Nanobody substitutions at the interface with PatD

The target was the heterocyst frequency control protein PatD from Spirulina subsalsa, possibly a single domain of it: MSSSPYRDGSEQFLKALITLKESIELTDPDFKQVHLHYHQLQTIVQENLSLEKLEAENLAIAPRQQSLLTEIHRTLRLLQTDVLFLQASRQKATFSQRLVLCRQRIDQLQQFCQQFLNSSP

The starting binder was a nanobody, numbered here sequentially along its chain: QVQLVESGGGLVQAGGSLRLSCTASGRIIRIDAWAWFRQAPGKEREFLATVQWDDSSKYYMDSVKGRFTISRDKGKNTVYLQMDSLKPEDTAVYYCTAASNDEDAEIYWGQGTQVTVSS

Structure prediction before any mutation:
Amino acid sequence: MSSSPYRDGSEQFLKALITLKESIELTDPDFKQVHLHYHQLQTIVQENLSLEKLEAENLAIAPRQQSLLTEIHRTLRLLQTDVLFLQASRQKATFSQRLVLCRQRIDQLQQFCQQFLNSSP
Amino acid sequence: QVQLVESGGGLVQAGGSLRLSCTASGRIIRIDAWAWFRQAPGKEREFLATVQWDDSSKYYMDSVKGRFTISRDKGKNTVYLQMDSLKPEDTAVYYCTAASNDEDAEIYWGQGTQVTVSS
């Protein structure tokens, strides 16, 4: 009764963000696994946190919630290319700076998702 | 096949400017981000700057921030790197890259263009 479909999907997404964050922070990341974790994020969003999915389930989505979904989708798309360029960075200092950007994207996604949960009716 | 061709490299004195350009040709793909890398003699390849599909999401490494500007021409599949206040330390081969977020997320690389900054 107290659980809703987007709450469960949001909590799955938050957990998957932690997994991705941990994977890129390893001393020598396995980028095959990093991309797998990224793909898991895409799947969770497509199945649980898209406007199409929520409308198909007859859930009323407020304008602020719609804006937060848009930001989640946008930031996730940016993160994919940021991860690709992180993988391509070979110098330690360059890699470290790119890693900061990827962490900032993940932190932004966590914040948007928490705000989405908090603005639920 | 996607081919990236860089141009605009050359010899310039310290304090000078160069504008690099890079055009994608061949099989048409969706390009979600462009980036520039460089490789100085005896060093590993270094990321410099990126511009994303939305043209407002740009990022620069601290070593070039304020001196280099990345931009792109949406209609021509072309990315630019405006390099101002050049230093001898900027001497390197500069590589254009393009990232596609299609099903098989990939980075495409150019062959590189030499930039030499003399004191």

All structures and effects were computed rather than measured, with each outcome drawn from a comparison of predicted interfaces.

The first candidate carried D32Q in CDR1, where the binder's Asp32 formed a salt bridge with the target's Arg77. It ranked far lower than the starting design, and no reliable binding mode emerged. Glutamine can form hydrogen bonds but has no charge, so the loss of the ion pair was the likely cause.

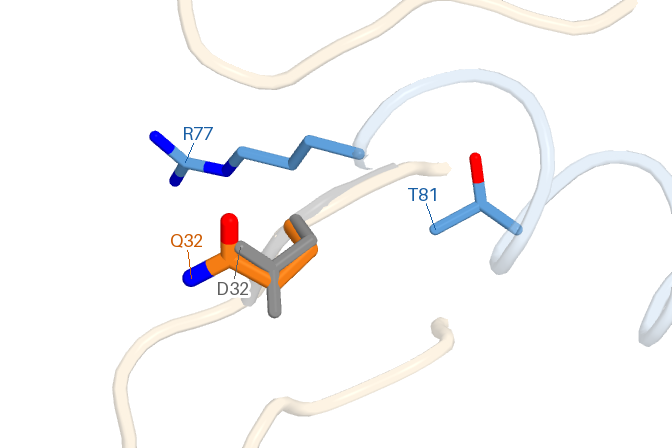
D32Q laid onto the earlier pose near target Arg77 and Thr81, with the old side chain gray, the new one orange and target residues blue. In every panel, a dashed line is a polar contact in that particular model; a bond that most other predictions lack is treated as absent in the text.

A35M lengthened a CDR1 alanine that rested against the target's Phe85. This was predicted to destabilize the complex severely, leaving the nanobody's placement uncertain. Several binder side chains surrounded that ring, and there was probably no room among them for methionine.

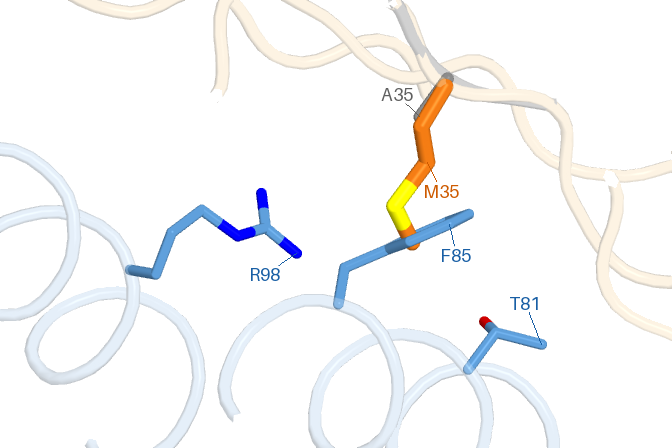
A35M superimposed on the earlier pose, with target Thr81, Phe85 and Arg98.

Nearby, A33F replaced an alanine that lay against target Thr81 and Phe85. The candidate ranked much lower and had no dependable pose. A methyl group lets a loop approach a helix closely, and a phenyl ring would plausibly have held the two apart.

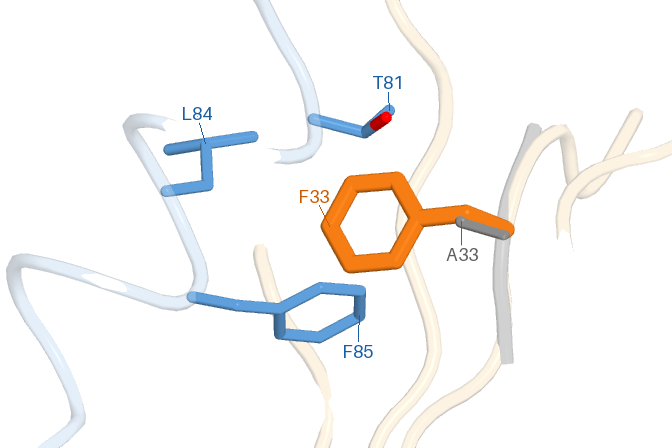
A33F overlaid on the earlier pose, beside target Thr81, Leu84 and Phe85.

D32G removed the side chain that paired with the target's Arg77. The result was a large predicted destabilization, without a well-defined complex. Glycine may also have loosened CDR1, but what it shared with glutamine was the missing negative charge, which pointed to the salt bridge as the important feature.

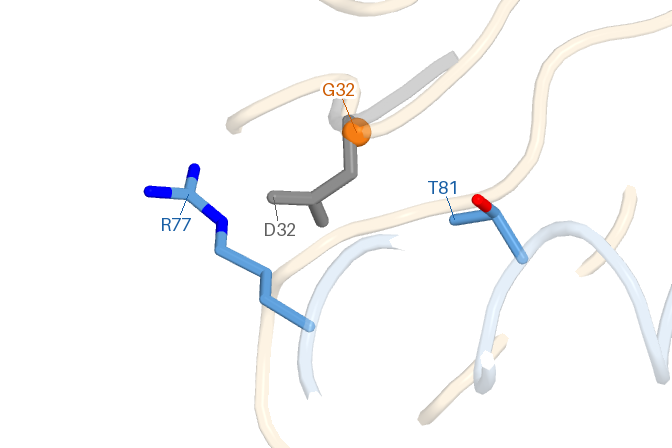
D32G placed on the earlier pose, near target Arg77 and Thr81.

In CDR2, W53D exchanged a tryptophan that packed against target Arg74, Arg77 and Leu78. It ranked far lower, and the binder could not be placed with confidence. An acid might seem a natural partner for arginines, but the broad indole could cover both their aliphatic stems and the leucine, which aspartate presumably could not.

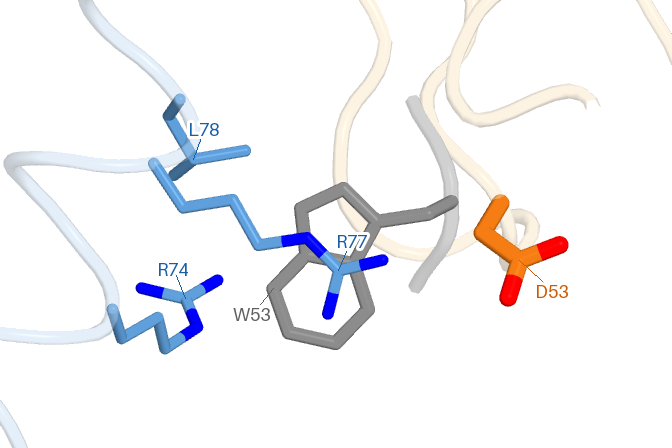
W53D laid onto the earlier pose, facing target Arg74, Arg77 and Leu78.

S57R altered a CDR2 serine that hydrogen-bonded to the target's Arg74 and touched Leu78. The substitution was predicted to destabilize the complex. The nanobody adopted a different pose, in which its Arg57 had no consistent partner. A long cationic side chain was probably unwelcome on this arginine-rich face.

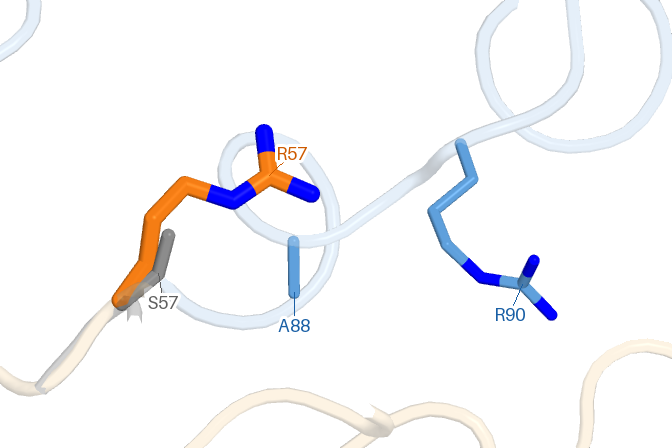
S57R with the old binder laid onto the new pose, near target Ala88 and Arg90.

T50I/I107V changed Thr50 in CDR2, which packed against the target's Phe85, and Ile107 in CDR3, which met Leu84 and Phe85. The pair ranked far lower and yielded no trustworthy pose. Adding bulk at one position and removing it at the other may have spoiled the fit around Phe85, though their effects could not be separated.

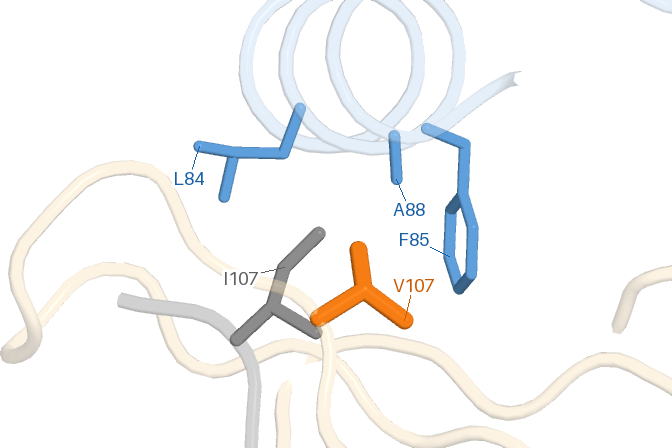
I107V with target Leu84, Phe85 and Ala88.

R30L/T97S replaced Arg30 in CDR1, which sat near the like-charged target Arg77, and Thr97 in CDR3, which only grazed Phe85. This candidate ranked lower. The binder's Leu30 found no lasting contact, Ser97 remained marginal, and framework Glu44 lost its packing against target Gln91. Any relief of charge repulsion evidently fell short, and the contacts did not show which substitution was responsible.

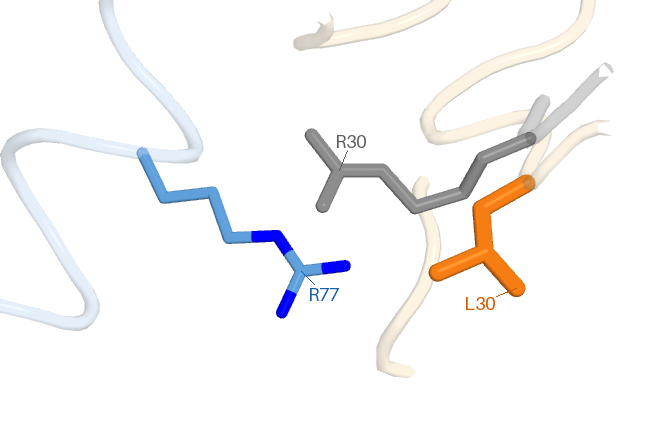
R30L near the target's Arg77.

W34M/W53E took out CDR1 Trp34, at the fringe of target Phe85, along with Trp53, which covered Arg74, Arg77 and Leu78. A severe destabilization was predicted, with no settled pose. The result echoed W53D and suggested again that an acid could not replace the ring, although the largely inward-facing Trp34 may also have been needed to support the fold.

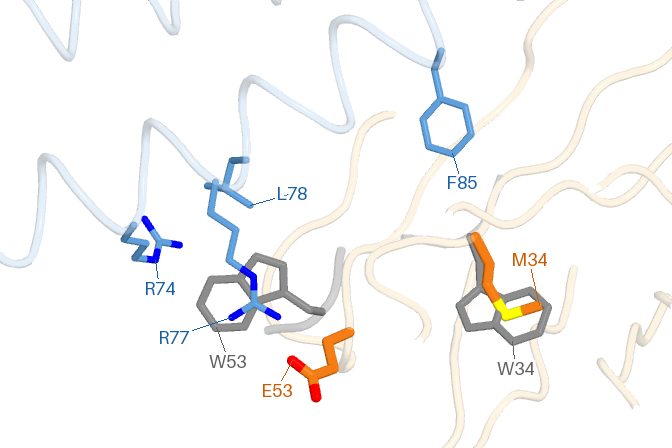
W53E and W34M overlaid on the earlier pose, with target Arg74, Arg77, Leu78 and Phe85.

Y59H put a smaller ring in place of a CDR2 tyrosine that packed against the target's Leu101. It ranked higher than the starting design and became the current lead. The binder's His59 kept that contact, while its Arg45 and Gln52 gained hydrogen bonds to the backbone of target Ala88 and Leu78, respectively. Binder Glu44 no longer packed on Gln91, and Ser57 lost its bond to Arg74. These scattered changes suggested that the compact, polar ring let the whole nanobody settle a little differently.

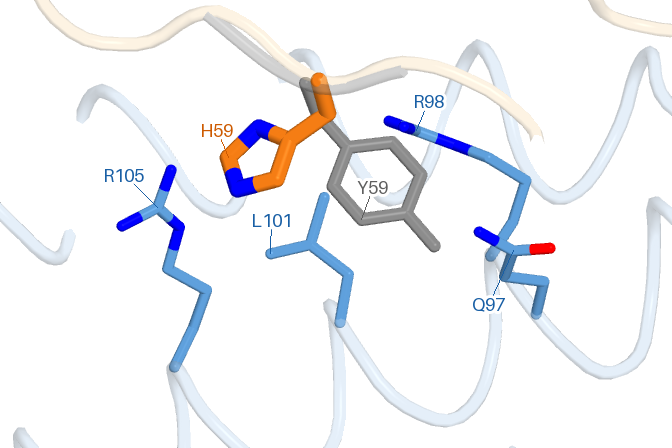
Y59H among target Gln97, Arg98, Leu101 and Arg105.

S56T/N101W was built on that lead. Ser56 in CDR2 only brushed target Arg74, while Asn101 in CDR3 packed against Gln80 and hydrogen-bonded to the backbone of Arg77. The candidate ranked lower. The binder's Thr56 stayed peripheral, and Trp101 reached target Tyr38, Gln80 and Leu84, with a hydrogen bond to Gln80. The wider contact did not explain the decline, which might have come from accommodating the indole or from branching in the CDR2 turn.

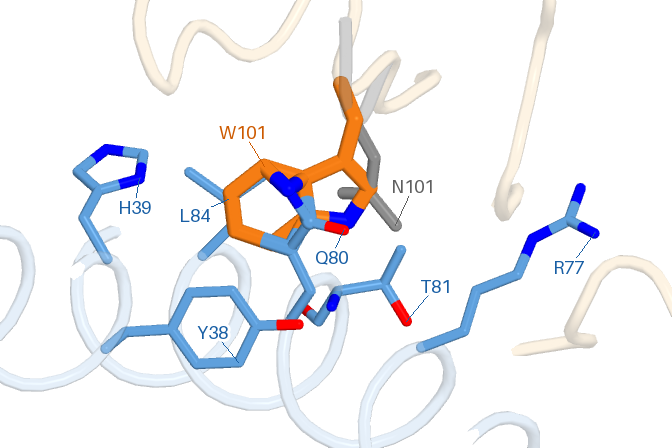
N101W with target Tyr38, His39, Arg77, Gln80, Thr81 and Leu84.

H59F/A99G changed the histidine against target Leu101 and a CDR3 alanine against Thr81 and Phe85. Together they were predicted to destabilize the complex greatly, and the pose became unreliable. Phenylalanine lacks the imidazole's polarity, while glycine gives up a packing methyl and frees the backbone, so either could have been responsible.

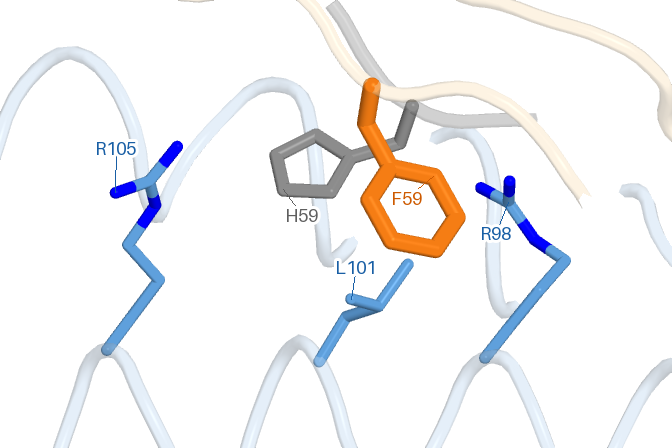
H59F beside target Arg98, Leu101 and Arg105.

S56G trimmed the CDR2 serine that lay at the very edge of contact with target Arg74. It ranked far below the current lead, with no convincing placement of the binder. So slight a contact could hardly account for this. Serine may instead have helped shape the turn that presented the binder's Trp53 and Asp54, which would also fit the result for the threonine-containing candidate.

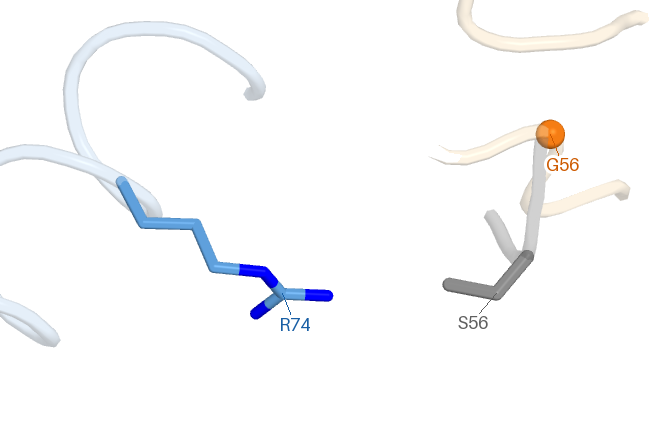
S56G superimposed on the earlier pose, near target Arg74.

Q52Y/E106K came next. Gln52 in CDR2 packed against target Leu78 and hydrogen-bonded to its backbone and to Thr81 and Asp82, whereas Glu106 in CDR3 scarcely reached Leu84. The pair was predicted to stabilize the complex and was carried forward as the current lead. The binder's Tyr52 packed against Leu78 and Asp82 and retained a hydrogen bond to Asp82, while Lys106 remained peripheral. A ring with a polar tip seemed well suited to a leucine beside an acid, but the charge reversal may have contributed too.

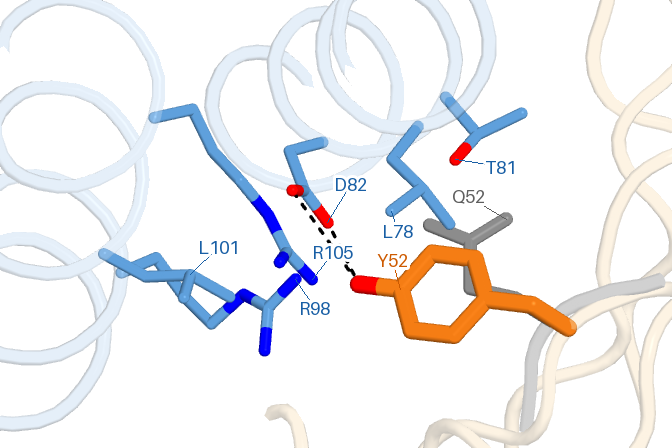
Q52Y with target Leu78, Thr81, Asp82, Arg98, Leu101 and Arg105.

S57D/N101A replaced the binder's Ser57, now without a regular target partner, and Asn101, which packed against and hydrogen-bonded to target Gln80. The ranking was essentially unchanged, so the lead stayed as it was. Asp57 formed a salt bridge with target Arg105, Ala101 still touched Gln80 without the hydrogen bond, and the backbone of binder Tyr60 gained a bond to target Gln97. The gains and the loss may have cancelled, or all may have been minor.

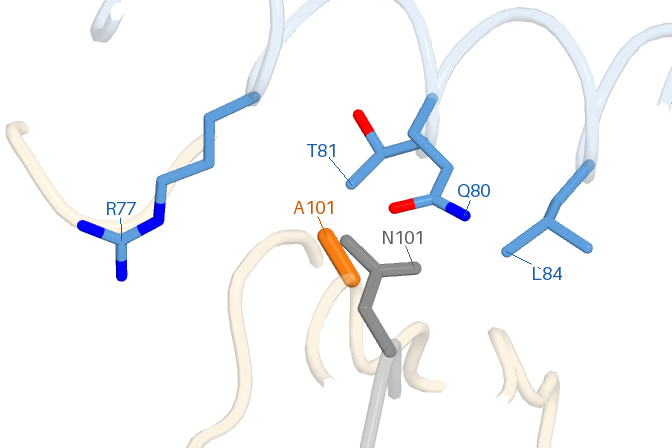
N101A near target Arg77, Gln80, Thr81 and Leu84.

R30N/S57R revisited the binder's Arg30, close to target Arg77, and the largely unengaged Ser57. This combination ranked much lower. The nanobody shifted to another pose, with Asn30 just reaching target Arg90 and Arg57 just reaching Gln87. Since S57R alone had also displaced the binder, the added arginine was the stronger suspect, though R30N could not be cleared.

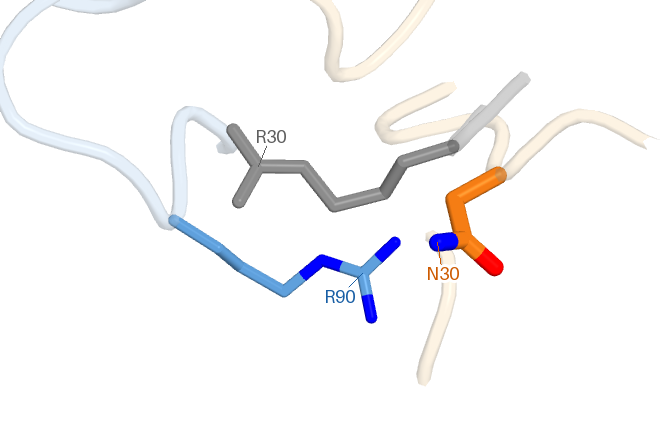
R30N with the old binder laid onto the new pose, beside target Arg90.

N101L/I107L placed leucines in CDR3, replacing the asparagine that packed against and hydrogen-bonded to target Gln80 and the isoleucine against Leu84 and Phe85. It ranked higher and became the current lead. The binder's Leu101 spread across target Arg77, Gln80 and Thr81, and Leu107 kept the isoleucine's partners. A medium-sized nonpolar side chain may have fitted this stretch of helix better than alanine or tryptophan, but position 101 was never changed alone, and the different branching at 107 may also have helped.

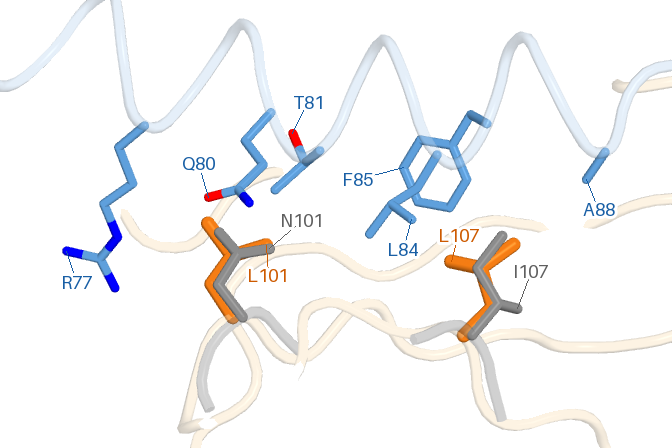
N101L and I107L along target Arg77, Gln80, Thr81, Leu84, Phe85 and Ala88.

That candidate was the best overall. With Q52Y/Y59H/N101L/E106K/I107L, it ranked far higher than the starting design and had a confidently predicted interface.

Its sequence was: QVQLVESGGGLVQAGGSLRLSCTASGRIIRIDAWAWFRQAPGKEREFLATVYWDDSSKHYMDSVKGRFTISRDKGKNTVYLQMDSLKPEDTAVYYCTAASLDEDAKLYWGQGTQVTVSS

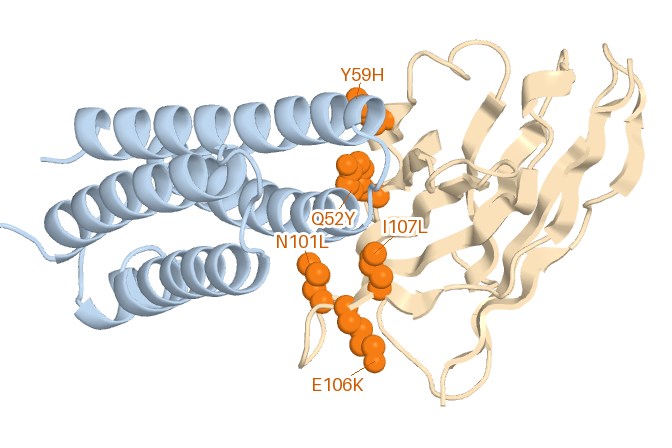
The whole final complex, with the target pale blue, the binder pale orange and side chains that differ from the start as orange spheres.

The predictions favored a binder fitted closely to the PatD helix running from Arg74 to Ala88. Around the target's Phe85, they favored small alanines at binder positions 33 and 35, alongside Ala99, Phe47 and Leu107. The target's Arg77 called for an acid at binder position 32, and its Arg74 paired with Asp54, while the broad ring of Trp53 covered both arginines and Leu78.

Around that core, the preferred design offered tyrosine at 52 to the target's Leu78 and Asp82, histidine at 59 to its Leu101, and leucine at 101 to its Arg77, Gln80 and Thr81. Of these, only the histidine was tested alone. Binder framework residues 44 to 46 met the target's loop at Arg90 and Gln91, and Phe37 and Trp109 met Ala88, but none of them was varied.

The predictions argued against extra bulk at binder positions 33 and 35, loss of the charge at 32, an acid at 53, glycine at 56 and arginine at 57. They also gave no reason to pursue new contacts for their own sake, since candidates with a farther-reaching tryptophan or an added salt bridge did not rank higher.